Interviewer: The target is a DUF488 family protein from a Solirubrobacterales bacterium: MDRIKTKRIYEEASPDDGLRVLVDRLWPRGVKKDRIDQWAKELAPSTELREEFHAHDFDFDEFRARYRVELEGKEDAMRALAAETDGTITLLYGLKDEKHNHAVILAGAMRDLAG

The starting nanobody, numbered sequentially like the target, is: QVQLVESGGGSVQAGGSLRLSCAASGNTSTVLLMGWFRQAPGKEREGVAALRLVRGNTYYADSVKGRFTVSLDNAKNTVYLQMNSLKPEDTALYYCAAAGGGGKAYALLPKFYEYWGQGTQVTVSA

Here is the predicted structure of the unmutated complex.
Amino acid sequence: MDRIKTKRIYEEASPDDGLRVLVDRLWPRGVKKDRIDQWAKELAPSTELREEFHAHDFDFDEFRARYRVELEGKEDAMRALAAETDGTITLLYGLKDEKHNHAVILAGAMRDLAG
Amino acid sequence: QVQLVESGGGSVQAGGSLRLSCAASGNTSTVLLMGWFRQAPGKEREGVAALRLVRGNTYYADSVKGRFTVSLDNAKNTVYLQMNSLKPEDTALYYCAAAGGGGKAYALLPKFYEYWGQGTQVTVSA
Repeated sequence: MDRIKTKRIYEEASPDDGLRVLVDRLWPRGVKKDRIDQWAKELAPSTELREEFHAHDFDFDEFRARYRVELEGKEDAMRALAAETDGTITLLYGLKDEKHNHAVILAGAMRDLAG
Repeated sequence: QVQLVESGGGSVQAGGSLRLSCAASGNTSTVLLMGWFRQAPGKEREGVAALRLVRGNTYYADSVKGRFTVSLDNAKNTVYLQMNSLKPEDTALYYCAAAGGGGKAYALLPKFYEYWGQGTQVTVSA
């Protein structure tokens, strides 16, 4: 059962979302805290990586590779988040691109840890 | 910036009770977790109790379960720690802290908390 999902923070919340976890380093504009169960900013891409990606025109595959390296040092944090619930975890992000964003990468890394 | 002001500390005899308060002010819009920590002389700061502000989940150190209760008064933006059946080993400087997140695994770990109060002393005599 795939219990780790991603959803843009600006989409309507659903009871099916389960534990709603914000994974942006910066708080999204206009979002009230009752939309979010947990803010796991320690799992977001580093400020340096985000700024380098924004400042450099490198592609999403390169971003994924570098973000995955950052996540290698964060296995304990990913396991702790997964252990918060037996139910669904929905990783929330602000970026418009629903397919190419850091939350999708993080979801994959968390699933890989589960085995 | 978030500012936290603790109050309610003091001296009591063993078996007594105290209620600590932590008033939060400033930009609290991103604060999702508040916790109580304590530090006895010569020891490391340790987590005591924590409360999720939106969902209301509470977390307690094993040493205080059943004796301490954390609660929230939303109208006053204030978190409380009711301490009953106090023991001399509860003697410490008690701190209020606030964070953007963290669940049960990290709710009692100081490294997850961004904002800290100045502390209020609790002394429990035998």

Where do they meet?

Designer: CDR1 lies against the target's Trp27, Lys33, Gln38 and Trp39. CDR2 meets Lys33, Asp34 and Asp37, while CDR3 reaches Lys41 and the stretch from Asp76 to Glu84. All structures and binding effects here are computed and await experimental testing. Each mutant is compared with the template, the best design so far.

Interviewer: What does R52Y+G101Q+A105P do to the interaction?

Designer: It is predicted to loosen it greatly, leaving no reliable pose. The binder's Arg52 and Gly101 only graze the target, while Ala105 rests against target Ala80. Added bulk or proline's rigidity may disturb the loops.

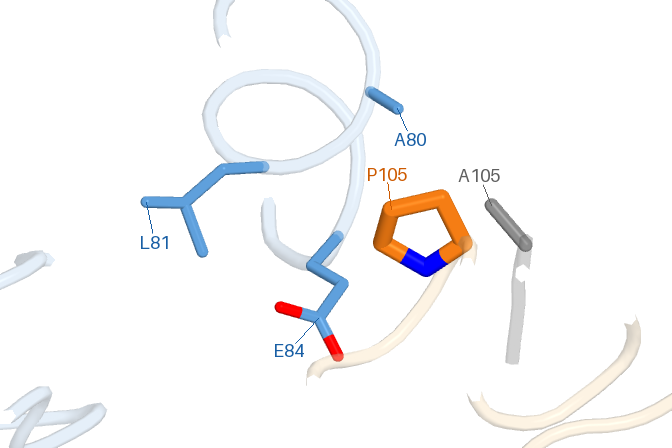
A105P near target Ala80, Leu81 and Glu84, with the old side chain gray, the new one orange and target residues blue. Throughout, dashed lines are the polar contacts of just the one model drawn; the text goes by what most predictions agree on, which may be fewer bonds.

Interviewer: Would you expect L32K+F112H+E114M to destabilise the complex?

Designer: Yes, severely; the model finds no convincing arrangement. Binder Leu32 nestles against target Lys33, Gln38 and Trp39, where another positive charge seems unsuitable. Methionine also cannot keep Glu114's salt bridge to target Lys41.

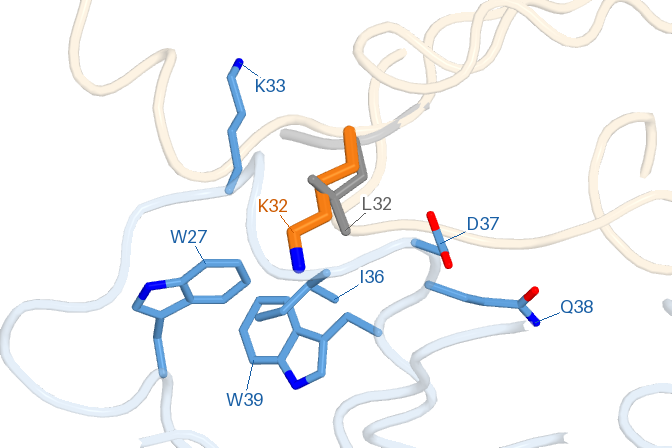
L32K overlaid on the template's pose, near target Lys33, Gln38 and Trp39.

Interviewer: Is S29Q+Y106W worth pursuing for binding?

Designer: No, predicted binding is worse and the pose uncertain. Binder Tyr106 touches target Ala77 and Ala80 and hydrogen-bonds to Asp76's backbone. Tryptophan is larger and lacks the hydroxyl, though S29Q could also contribute.

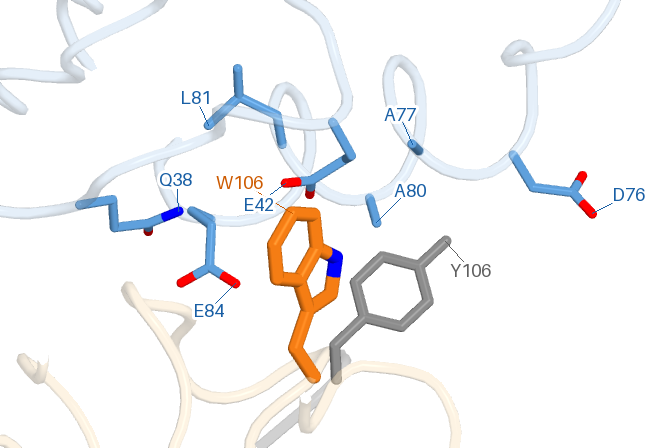
Y106W near target Asp76, Ala77 and Ala80.

Interviewer: How does R55K+G100T affect the interaction?

Designer: It tightens it in the model, so this becomes the template. Binder Lys55 keeps the salt bridge to target Asp37. Where Gly100 only brushed target Trp39, threonine sits against it and hydrogen-bonds to Lys41. That plausibly outweighs Tyr106's lost hydrogen bond, although neither substitution appears alone.

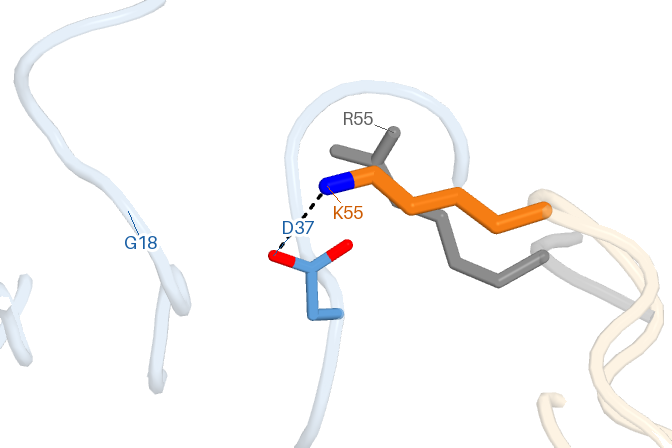
R55K near target Gly18 and Asp37.

Interviewer: Would K55R+Y106H+K111S destabilise the complex?

Designer: No, it is predicted to stabilise it, and all three carry forward. The restored Arg55 holds target Asp37, adds contact with Leu19 and hydrogen-bonds to Gly18's backbone, perhaps through its longer reach. Binder His106 and Ser111 make no lasting contact. The gain comes despite losing the Glu114 salt bridge and Lys104's packing against target Glu84.

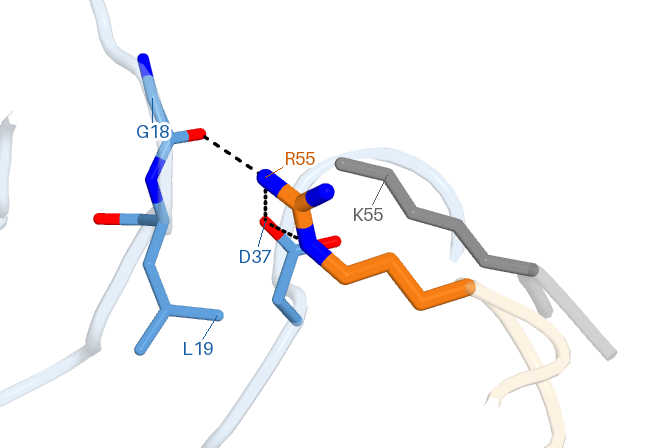
K55R near target Gly18, Leu19 and Asp37.

Interviewer: Is S29D+N57S+K104G worth pursuing?

Designer: No, predicted binding is far worse, with no settled pose. Binder Ser29 is peripheral and Asn57 has no steady contact, but Lys104's backbone hydrogen-bonds to target Glu84. Glycine might make that loop too flexible.

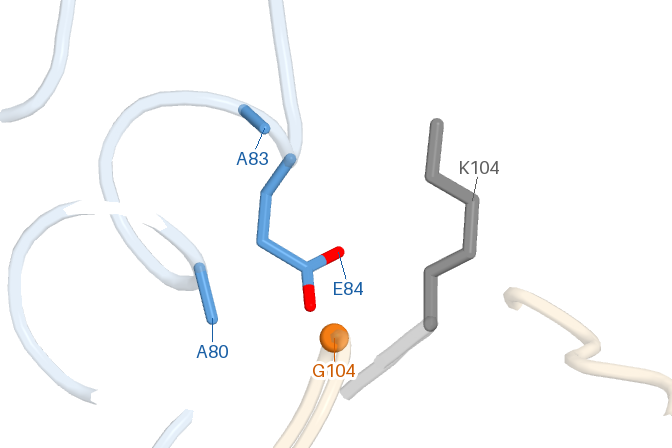
K104G near target Ala80, Ala83 and Glu84.

Interviewer: What does S29D+K104G do?

Designer: It loosens the modelled interaction drastically, again without a dependable pose. So the drop doesn't require N57S. Losing the binder's positive charge near target Glu84 may matter too.

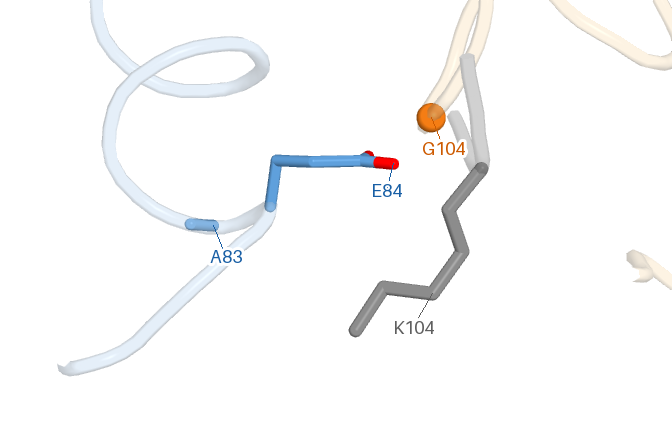
K104G near target Ala83 and Glu84.

Interviewer: Would you expect S29D+K104G+L109D to destabilise the complex?

Designer: No, predicted stability stays about the same, and the template stands. Binder Gly104 keeps the backbone bond to target Glu84, so lysine is not indispensable. L109D offsets the previous loss without steadily touching the target, which the contacts cannot explain.

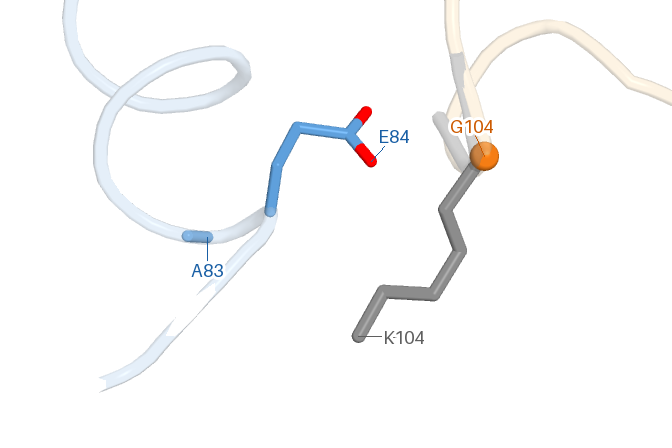
K104G beside target Ala83 and Glu84.

Interviewer: Is N57S+K104G+L108F worth pursuing?

Designer: No, it is predicted to bind far worse, with no clear placement. Of these binder positions, only 104 holds the target, at Glu84, so suspicion falls on glycine in this background.

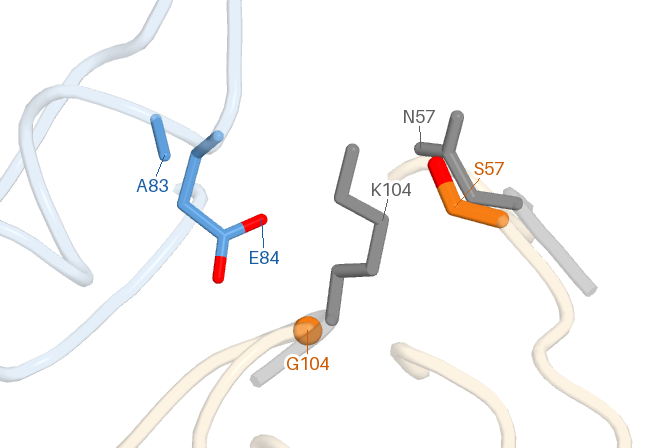
K104G and N57S, with target Ala83 and Glu84.

Interviewer: What does R52L+R55Q+G103L do to the interaction?

Designer: It weakens it sharply in the prediction, and docking becomes unreliable. In this template, binder Arg52 hydrogen-bonds to target Gln38 and forms a salt bridge with Glu84. Neutral replacements can keep neither that bridge nor Arg55's, and Leu103 may crowd the same area.

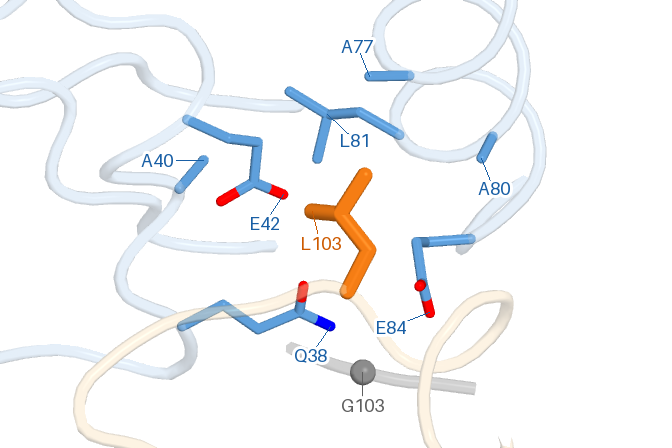
G103L near target Gln38, Leu81 and Glu84.

Interviewer: Would L32N+R55Y+G102N destabilise the complex?

Designer: Yes, greatly; no trustworthy pose is predicted. Asparagine makes binder position 32 polar beside target Trp39, and tyrosine removes the charge facing Asp37. Asn102 also adds bulk near target Gln38. Any could be responsible.

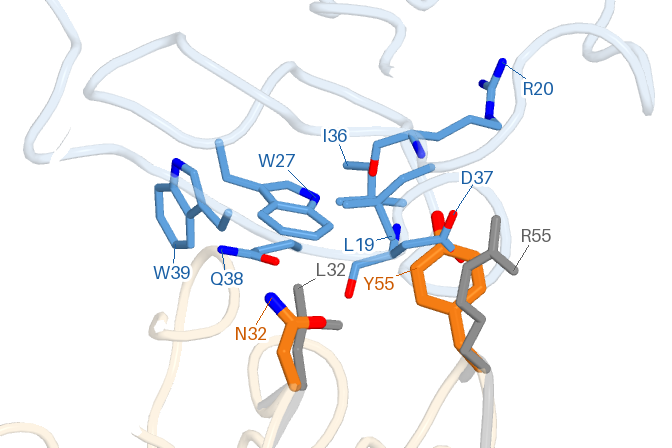
R55Y and L32N overlaid on the template's pose, near target Leu19, Asp37 and Trp39.

Interviewer: Is R52K+V54Y+R55N worth pursuing?

Designer: No, predicted binding is much worse and the orientation unresolved. Binder Lys52 keeps its charge but may not bridge target Gln38 and Glu84. Tyrosine may overfill Val54's place against target Lys33 and Asp34, and Asn55 cannot form a salt bridge.

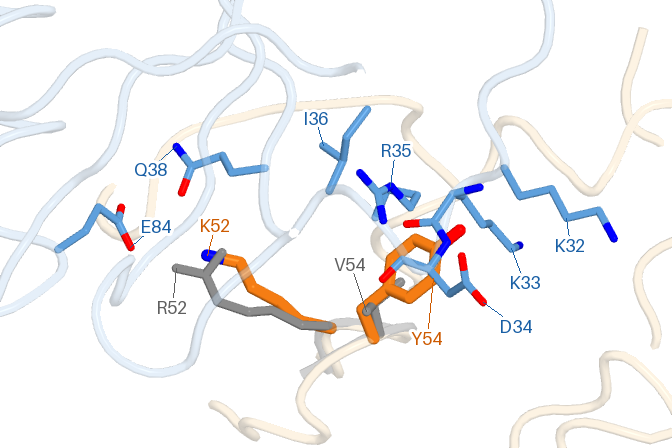
V54Y and R52K overlaid on the template's pose, near target Lys33, Asp34, Gln38 and Glu84.

Interviewer: How does V31S+L32I+A105R affect the interaction?

Designer: It loosens it heavily in the model, leaving the pose in doubt. Binder Val31 and Ala105 bond through their backbones to target Lys33 and Glu84, respectively. New side chains could shift those backbones, and isoleucine's branching may fit Leu32's place poorly.

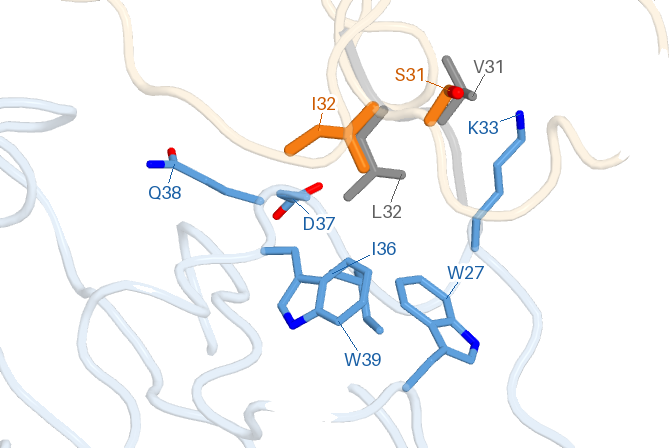
L32I and V31S overlaid on the template's pose, near target Trp27, Lys33 and Trp39.

Interviewer: Would you expect S29L+R55N+G101R to destabilise the complex?

Designer: Yes, strongly; no credible arrangement is predicted. The binder again gives up Arg55's salt bridge to target Asp37, while a bulky arginine replaces Gly101 beside target Trp39.

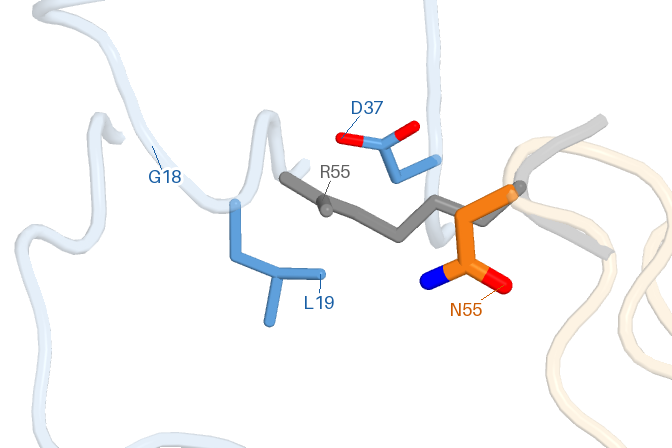
R55N overlaid on the template's pose, near target Gly18, Leu19 and Asp37.

Interviewer: Is S29D+N57S worth pursuing?

Designer: Not as it stands; predicted binding is worse. Binder Asp29 skims target Trp27 and Lys33 as serine did, Ser57 makes no steady contact, and Lys104 even regains packing against target Glu84. The contacts don't account for the decline.

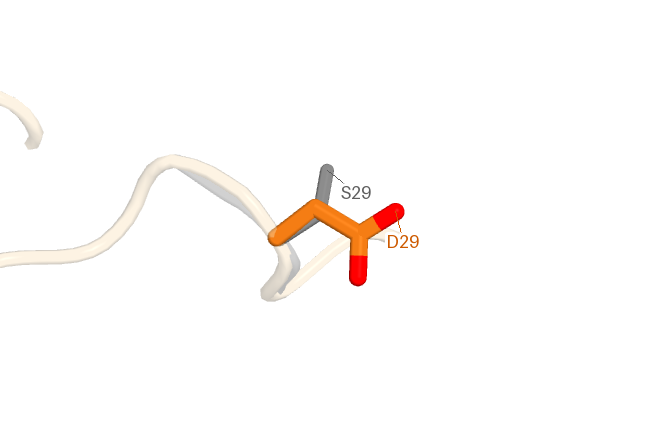
S29D, with no target residue close enough to be drawn.

Interviewer: What does S29D+N57S+L108F do?

Designer: It tightens the predicted interaction and becomes the template. Binder Asp29 now grazes only target Lys33. L108F alone separates this from the previous mutant, so it earns the credit in this background. Phe108 has no steady target contact; it might support CDR3's shape, but that is conjecture.

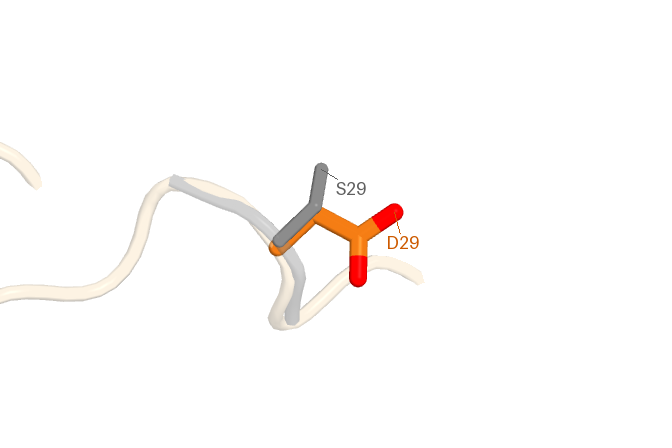
S29D, with no target residue within drawing range.

Interviewer: Which design is best overall?

Designer: That last one, carrying S29D+N57S+G100T+Y106H+L108F+K111S. It has a confidently modelled interface and is predicted to bind far better than the start: QVQLVESGGGSVQAGGSLRLSCAASGNTDTVLLMGWFRQAPGKEREGVAALRLVRGSTYYADSVKGRFTVSLDNAKNTVYLQMNSLKPEDTALYYCAAATGGGKAHAFLPSFYEYWGQGTQVTVSA

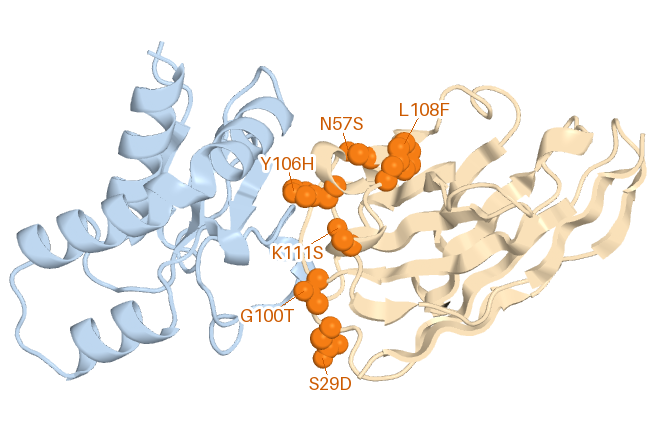
The final complex, with the target pale blue, the binder pale orange and side chains differing from the start as orange spheres.

Interviewer: What does this target want from a binder?

Designer: The predictions favor arginines at binder positions 52 and 55, facing target Glu84 and Asp37, though Lys55 also makes its salt bridge. They favor compact side chains at Thr30, Leu32 and Val54 against the surface around target Trp27, Lys33 and Trp39, and the small, polar Thr100 between Trp39 and Lys41. Binder backbones matter too: Thr28 and Val31 hold target Lys33, while Lys104 and Ala105 hold Glu84.

The predictions disfavor mutants that neutralise position 55, replace Leu32 or enlarge glycines 101 to 103, and usually those with Gly104. Those substitutions always come with others, so each warning is an inference. Positions without steady contact, such as 108 and 109, can still change the predicted outcome.